A binder to this site on the YmaF family protein of Paenibacillus has to cover aromatic and aliphatic side chains, spread over strands and proline-rich loops, while accommodating the charged and polar groups among them. Here an antibody Fv was mutated stepwise against that surface. All structures and effects on binding were computed, and none was measured in an experiment.

Target: MFATNCQAHAHAFYGSTSINLGHRHNVRFFTYPVNGGPSDCHFHRFQGITYTQDQHFHRFNGYTGPPVYLPDGSHFHWVDDVVDDEPFEFRGQYYITVTGIPRHRHSFQGRTGPPLGYEPPSW

Starting Fv: VH: DVQLQESGPGLVKPSQSLSLTCTVTGYSITSSSQENWIRQFPGNELEWMGYILDDDLAYYNPSLKSRISITRDTSKNQFFLQLNPVTTEDTATYYCARFRPKTGYLGYWGQGTLVTVSA VL: DIKMTQSPSLMSASPGEKVTMTCSASSSAGYVYWYQQKPRSSPKPWIYLVSNLASGVPARFSGSGSGTSYSLTISSMEAEDAATYYCQQQKQLPYTFGAGTKLEIK

Predicted structure:
């Protein structure tokens, strides 16, 4: 089937944050899926946590931009967002604020990969 | 503030090459960027010419075939248009414009530069 | 290529009149954008993603439509609204614009 609007899909993102307070965090996520049709304007919601760096991580939550279509009929979305400013560490099954680290932010931007029906194998 | 400014020769002879520079201030073209060239003909028709992405891959309007090249120099925060060869039908006002990642529109446009192609 | 056809090519309105102009796509466009252009100026973003107003656009403007049929409406014409309005699709490369609707004040 050639129709691009019949299947639910999502996108992977791999990137790094900006440097702040002498460090950066790696970021990776798989977006929430949506049905993307030729008549639909679609955005993907995403949320997650950064990788740990300097003994903490940040939360993030946002939406992609609209699809950017390529000549082969595939598409990607731009990501341009900011992590939450609260530093966290895991405590067992929960995470808590790291009180010894000042609140700070990092930006992250880039493009997603192509549309996928499932999470990437290396996720 | 974000600003884009086109520069280059205003007069070009047929069969020669048109080269334009877009100089950007107020943001970096190194990431999350999609930089566009658009032209407006006498009679006001707008034509999207192409864009270049942050990985240096460019995508072009097929109407321009292999005559067009869009490149960038991130160290100077500039991107470039080359159209070769030109004919009198390429006479137009040329704009550079930045795609806004979150909304999708061409949110920032230069003032435009008129290029006349004549013998 | 998705062709964008705007109608009318030229129209006039008196202050206070409701103005509606249309943009028709040769196939489903999905992501219609509108730009306003005044003489000797570059186009300005006006409406994005069909119905969202760009920053600084007066609330008297609205956009609507889906599929192949879209419109821009001014609820009450003002002199400053006299300009040319272009619709644009970004569903498919090449991006394409309509030929414009020139709106004049009576």
């Amino acid at each position: 089937m050639f129709a691009t609007n019949c299947q639910a899909h999502a996108h992977a993102f791999y990137g790094s944050t900006s440097i702040n307070l002498g460090h950066r965090h790696n970021v990776r996520f798989f977006t929430y899926p949506v049905n993307g049709g030729p008549s639909d304007c679609h955005f993907h919601r995403f949320q997650g946590i950064t990788y740990t760096q300097d003994q903490h991580f940040h939360r993030f939550n946002g939406y992609t931009g609209p699809p950017v279509y390529l000549p082969d009929g595939s598409h990607f979305h731009w990501v341009d967002d900011v992590v939450d400013d609260e530093p966290f560490e895991f405590r067992g099954q929960y995470y808590i604020t790291v009180t010894g680290i000042p609140r700070h932010r990092h930006s992250f931007q880039g493009r997603t990969g192509p549309p996928l029906g499932y999470e990437p194998p290396s996720w | 503030d974000v600003q884009l400014q086109e520069s280059g020769p205003g007069l070009v002879k047929p069969s020669q090459s048109l080269s334009l520079t877009c100089t950007v201030t107020g943001y970096s073209i190194t990431s999350s960027s999609q930089e566009n060239w658009i032209r407006q003909f006498p009679g006001n028709e707008l034509e999207w010419m192409g864009y270049i992405l942050d990985d240096d891959l460019a995508y072009y309007n097929p109407s321009l075939k292999s005559r067009i090249s869009i490149t960038r120099d991130t160290s100077k925060n500039q991107f470039f248009l080359q159209l070769n060869p030109v004919t009198t039908e390429d006479t137009a006002t040329y704009y550079c414009a930045r795609f806004r990642p979150k909304t999708g529109y061409l949110g920032y446009w230069g003032q435009g530069t008129l290029v006349t192609v004549s013998a | 290529d998705i062709k964008m056809t705007q109608s009318p090519s030229l129209m006039s309105a008196s202050p206070g009149e409701k103005v509606t102009m249309t943009c028709s796509a040769s196939s489903s466009a999905g992501y219609v954008y509108w730009y306003q252009q005044k003489p000797r100026s570059s186009p300005k973003p006006w409406i994005y993603l069909v119905s969202n107003l760009a920053s600084g656009v007066p609330a008297r403007f609205s956009g609507s439509g889906s599929g192949t049929s879209y419109s821009l409406t001014i609820s009450s014409m003002e002199a400053e609204d006299a300009a040319t309005y272009y619709c644009q699709q970004q569903k498919q490369l090449p991006y394409t614009f309509g030929a414009g609707t020139k709106l004049e004040i009576k």

Numbering is sequential along each chain. Antibody residues are marked heavy or light; unmarked residues belong to the target.

## Step 1: Heavy S32A/Y105E

In CDR-H1, heavy Ser32 lay against Trp78 and Gln109 and hydrogen-bonded to the Gly110 backbone; heavy Tyr105 in CDR-H3 had no stable contact. The pair gave a predicted gain and became the current lead. Heavy Ala32 kept the packing without the bond, heavy Glu105 remained unengaged, and heavy Gln34 added packing against Trp78. A closer fit around the indole may have helped, though neither mutation was isolated.

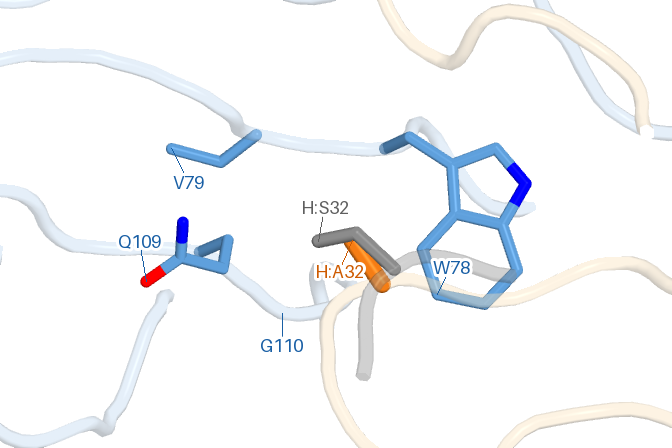
Heavy S32A beside Trp78, Gln109 and Gly110, with the old side chain gray, the new one orange and target residues blue. Here and below, any dashes link polar atoms that lie close in one sampled model; some don't hold up in repeat predictions, and the text doesn't count them.

## Step 2: Heavy A32Y/K102I

Heavy Ala32 touched Trp78 and Gln109, while heavy Lys102 in CDR-H3 met Asp80 and formed a salt bridge with Asp81. This variant was expected to be a weaker binder. Heavy Tyr32 added a hydrogen bond to Asp80, and heavy Ile102 contacted Gly65, Trp78, Val79 and Asp80. Added bulk near Asp80, or the missing salt bridge, may have outweighed these contacts.

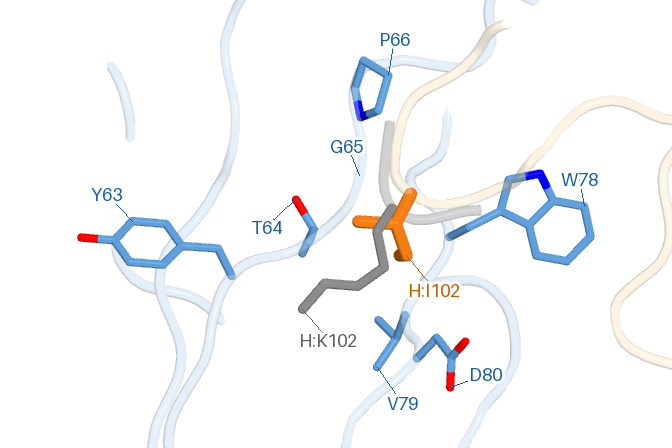
Heavy K102I with Gly65, Trp78, Val79 and Asp80.

## Step 3: Heavy D55E / light L49F

Heavy Asp55 in CDR-H2 paired with Arg111, and light Leu49 in CDR-L2 rested on Phe43 and Pro66. The mutations were predicted to be neutral and were not kept. Heavy Glu55 lost the salt bridge, while light Phe49 retained both partners, suggesting that this bridge was dispensable or its loss compensated.

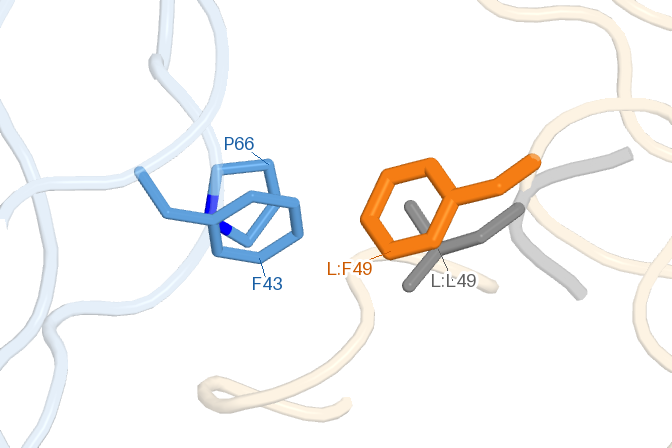
Light L49F with Phe43 and Pro66.

## Step 4: Heavy S33T / light L49I

Heavy Ser33 grazed Trp78, and light Leu49 covered Phe43 and Pro66. Predicted binding was essentially unchanged, so the current lead stood. Heavy Thr33 stayed marginal and light Ile49 held only Phe43; both positions apparently tolerated conservative changes in shape.

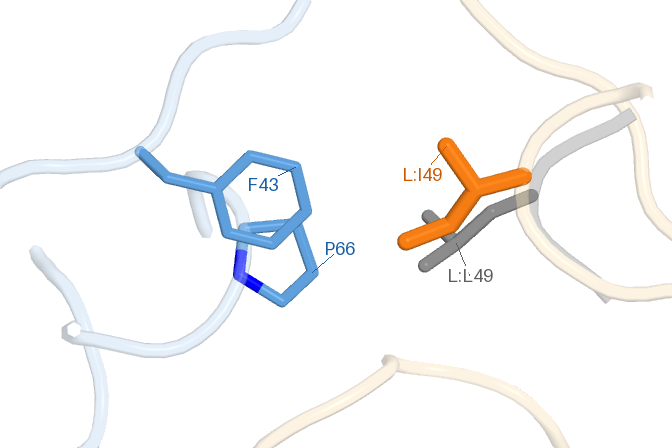
Light L49I with Phe43 and Pro66.

## Step 5: Heavy L53F/D54K

In CDR-H2, heavy Leu53 lay against Phe76 and Arg111, while heavy Asp54 touched Trp78 and formed a salt bridge with Arg111. A large predicted loss followed. The antibody could no longer be placed reliably on the target. Lysine facing arginine was a plausible cause, although the bulkier phenylalanine could have contributed.

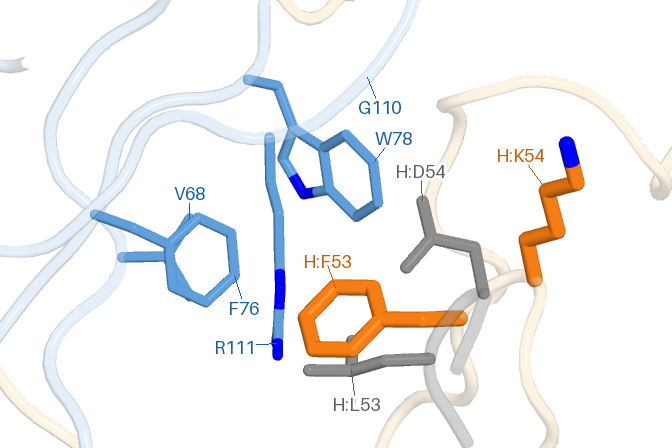
Heavy L53F/D54K with Phe76, Trp78 and Arg111.

## Step 6: Heavy S31G/P101L

Heavy Ser31 contacted Gln109, and heavy Pro101 in CDR-H3 sat on Trp78. By the model, the variant was about as likely to bind as the current lead, which was retained. Heavy Leu101 reached Asp80 as well as Trp78, whereas heavy Gly31 only brushed Gln109, so the effects may have cancelled.

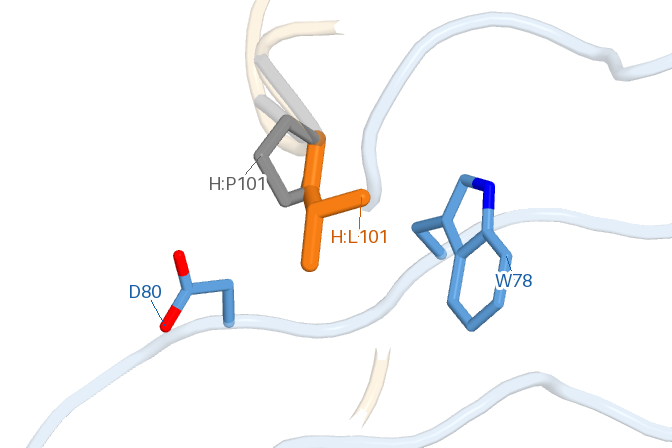
Heavy P101L with Trp78 and Asp80.

## Step 7: Heavy K102L / light L93I

Heavy Lys102 engaged Asp80 and Asp81, and light Leu93 in CDR-L3 touched Pro71. The predicted effect was neutral, and neither mutation was adopted. Light Ile93 preserved its contact, and heavy Leu102 kept only Asp80, implying that the Asp81 salt bridge was not essential.

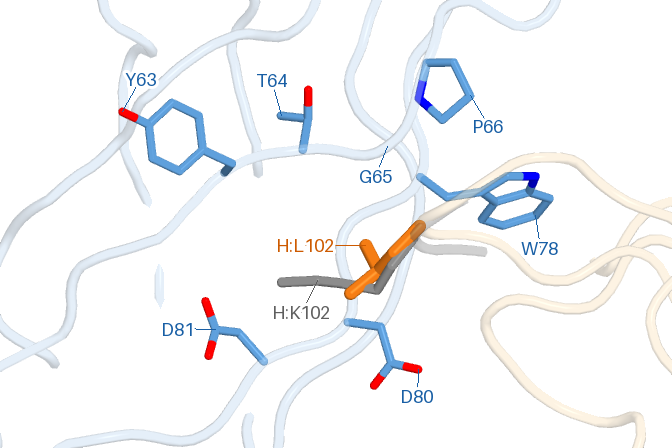
Heavy K102L with Asp80 and Asp81.

## Step 8: Heavy Q34V / light L49R

Heavy Gln34 both packed against Trp78 and hydrogen-bonded to it; light Leu49 met Phe43 and Pro66. The combination was predicted to be strongly deleterious. Both replacements kept their neighbours, but valine could not form the hydrogen bond, and heavy Asp54 lost Trp78. The missing bond and a charge placed on a nonpolar patch were both plausible costs.

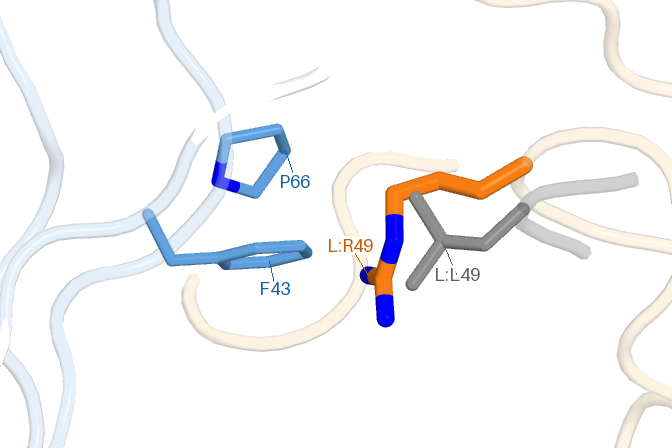
Light L49R with Phe43 and Pro66.

## Step 9: Heavy Y59R / light Y31N

Heavy Tyr59 in CDR-H2 covered Leu70 and Pro71; light Tyr31 in CDR-L1 covered Cys41, Phe43 and Pro66. The model judged this variant less likely to bind. Heavy Arg59 kept only Pro71, light Asn31 made glancing contacts, and heavy Gln34 disengaged from Trp78. Reduced nonpolar burial probably contributed.

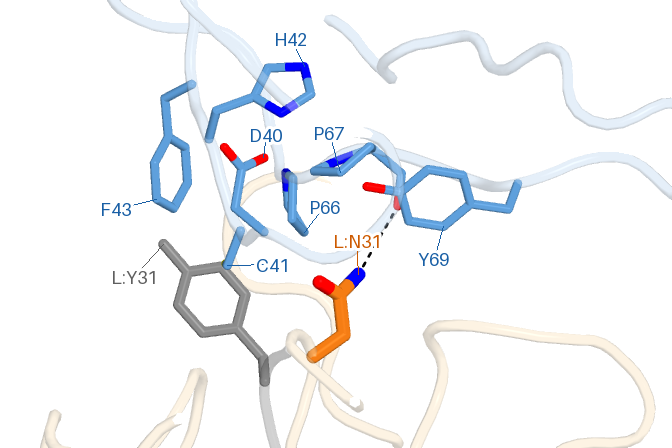
Light Y31N with Cys41, Phe43 and Pro66.

## Step 10: Heavy K102F / light Y31F/K91F

Heavy Lys102 met Asp80 and Asp81, light Tyr31 touched Cys41, Phe43 and Pro66, and light Lys91 in CDR-L3 skimmed Ser39 and Tyr69. The predicted loss was large. Heavy Phe102 left the acidic pair and light Phe31 lost Cys41, although light Phe91 settled against Tyr69. The rings may have suited their partly polar surroundings poorly.

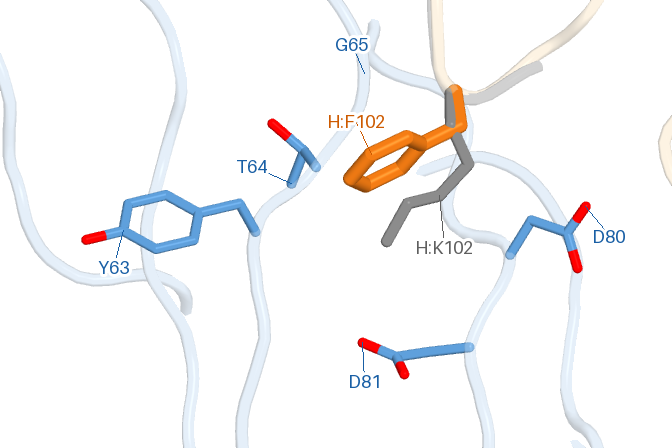
Heavy K102F with Tyr63, Asp80 and Asp81.

## Step 11: Heavy S33W/Q34R/D55Y

Heavy Ser33 bordered Trp78, heavy Gln34 hydrogen-bonded to it, and heavy Asp55 paired with Arg111. The result was expected to be a much weaker binder. Heavy Trp33 and heavy Arg34 both contacted Trp78, but the hydrogen bond and salt bridge disappeared, along with some neighbouring packing. Crowding around Trp78 was a likely explanation.

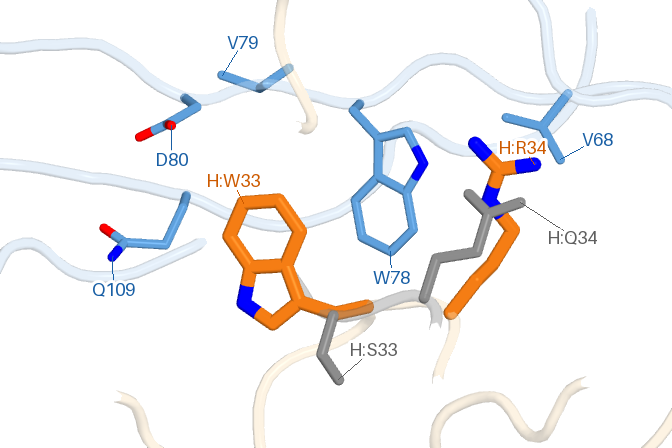
Heavy S33W/Q34R with Val68, Trp78 and Gln109.

## Step 12: Heavy L53R / light L49I

Heavy Leu53 touched Phe76 and Arg111; light Leu49 touched Phe43 and Pro66. These mutations were predicted to be neutral and were left behind. Light Ile49 kept both partners, while heavy Arg53 lost Phe76 and sat close to Arg111. The adjacent heavy-chain aspartates may have offset the repulsion.

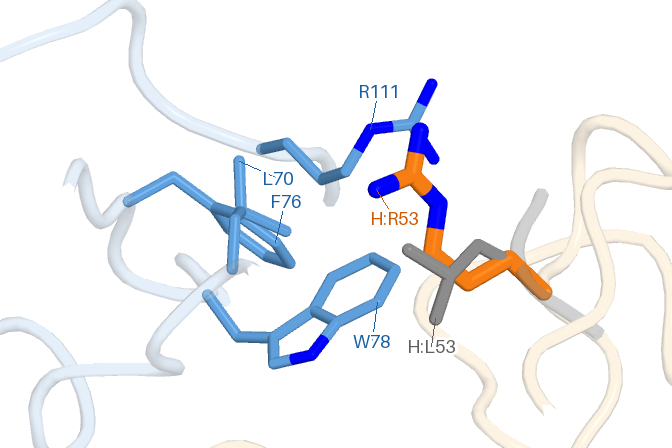
Heavy L53R with Phe76 and Arg111.

## Step 13: Heavy T103I/G104D

In CDR-H3, heavy Thr103 and heavy Gly104 made only faint contact with Pro66. Replacing them produced a large predicted loss. Neither new residue engaged the target steadily, and the contacts did not explain so large an effect. The loop may have needed glycine's conformational freedom.

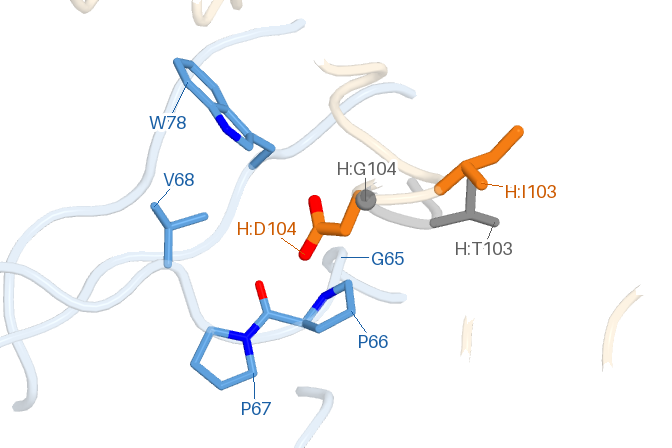
Heavy T103I/G104D with Gly65, Pro66 and Pro67.

## Step 14: Heavy P101L / light A29V/Y31I

Heavy Pro101 rested on Trp78, light Ala29 had no stable partner, and light Tyr31 contacted Cys41, Phe43 and Pro66. Predicted to be beneficial, all three mutations entered the current lead. Heavy Leu101 added Asp80, and the heavy Ala32 backbone hydrogen-bonded to Gln109; light Val29 remained unengaged and light Ile31 merely grazed Pro66. Since heavy P101L had been part of a neutral pair in step 6, the source of the gain was uncertain.

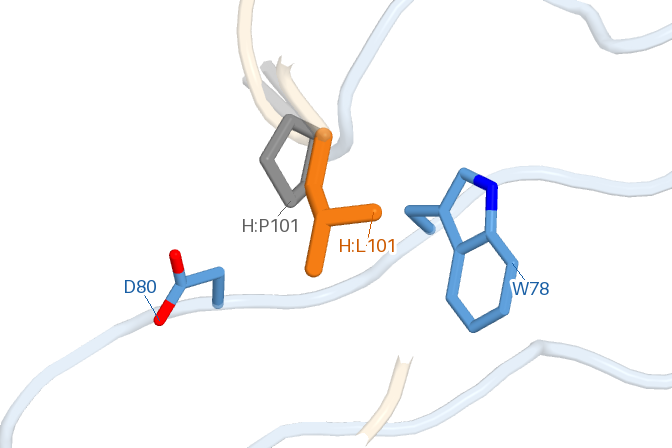
Heavy P101L with Trp78 and Asp80.

## Step 15: Heavy L53Y/L101Y / light K91E

Heavy Leu53 met Phe76 and Arg111, heavy Leu101 met Trp78 and Asp80, and light Lys91 now lay against Tyr69. The variant was far less likely to bind, by the model. No dependable arrangement of the complex emerged. Two added rings may have overfilled the interface, or the charge reversal may have been unfavourable.

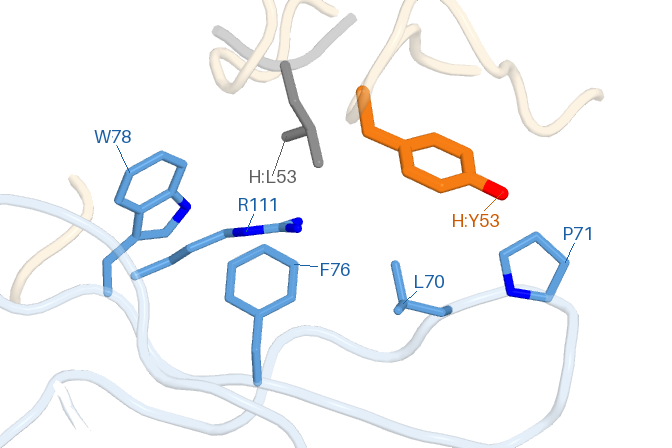
Heavy L53Y with Phe76, Trp78 and Arg111.

## Step 16: Heavy S33R/L101Y

Heavy Ser33 lay at the edge of Trp78, and heavy Leu101 spanned Trp78 and Asp80. This pair was predicted to be deleterious. Heavy Tyr101 kept both partners, but heavy Ala32 lost its Trp78 contact and its bond to Gln109, and heavy Gln34 lost its bond to Trp78. The larger residues probably displaced CDR-H1.

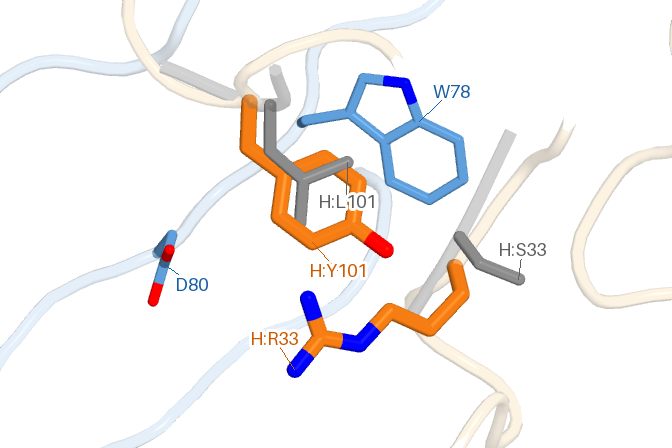
Heavy S33R/L101Y with Trp78 and Asp80.

## Step 17: Heavy F99N / light K91N

Heavy Phe99 in CDR-H3 contacted Val68 and Trp78, and light Lys91 touched Tyr69. The mutations brought a predicted gain and were kept. Heavy Asn99 had no stable contact, but light Asn91 hydrogen-bonded to the Ser39 backbone. Heavy Tyr27 also gained a bond to Gln109, and light Ile31 reached Pro67 and Tyr69. The smaller side chains may jointly have let the antibody settle differently.

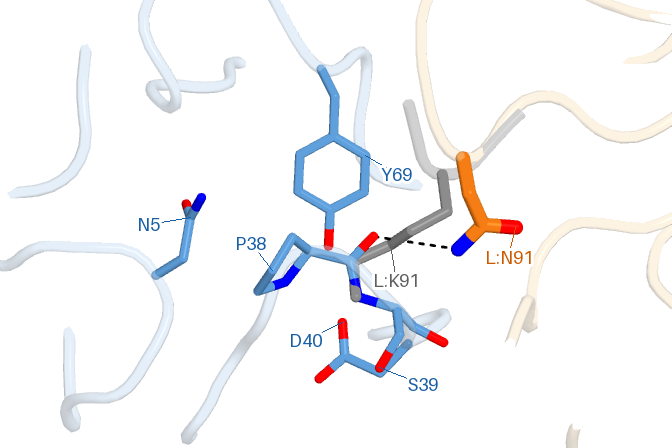
Light K91N with Ser39 and Tyr69.

## The resulting interface

The best design came from step 17 and combined heavy S32A/F99N/P101L/Y105E with light A29V/Y31I/K91N. It was expected to be a much stronger binder than the starting Fv, and its interface was modelled with confidence.

Final Fv: VH: DVQLQESGPGLVKPSQSLSLTCTVTGYSITSASQENWIRQFPGNELEWMGYILDDDLAYYNPSLKSRISITRDTSKNQFFLQLNPVTTEDTATYYCARNRLKTGELGYWGQGTLVTVSA VL: DIKMTQSPSLMSASPGEKVTMTCSASSSVGIVYWYQQKPRSSPKPWIYLVSNLASGVPARFSGSGSGTSYSLTISSMEAEDAATYYCQQQNQLPYTFGAGTKLEIK

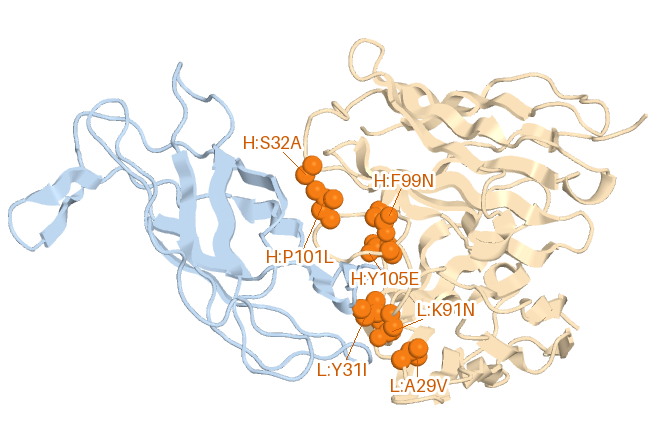
The final complex, with the target pale blue, the antibody pale orange and side chains that differ from the start as orange spheres.

The predictions favoured surrounding Trp78 with modestly sized side chains: small heavy Ala32, hydrogen-bonding heavy Gln34 and aliphatic heavy Leu101. Arg111 was met by acidic heavy Asp54 and heavy Asp55, although the latter's salt bridge appeared replaceable, as did that of heavy Lys102. Nonpolar packing came from heavy Leu53 on Phe76, heavy Tyr59 and light Leu93 on Pro71, light Leu49 on Phe43 and Pro66, and light Ile31 on Cys41, Pro67 and Tyr69. Heavy Tyr27 and light Asn91 supplied hydrogen bonds to Gln109 and Ser39, respectively.

Because mutations came in groups, individual preferences remained inferences. The model disfavoured combinations that crowded Trp78 with large residues, replaced heavy Gln34, altered heavy Thr103 and heavy Gly104 together, or put a positive charge at heavy 54, heavy 59 or light 49.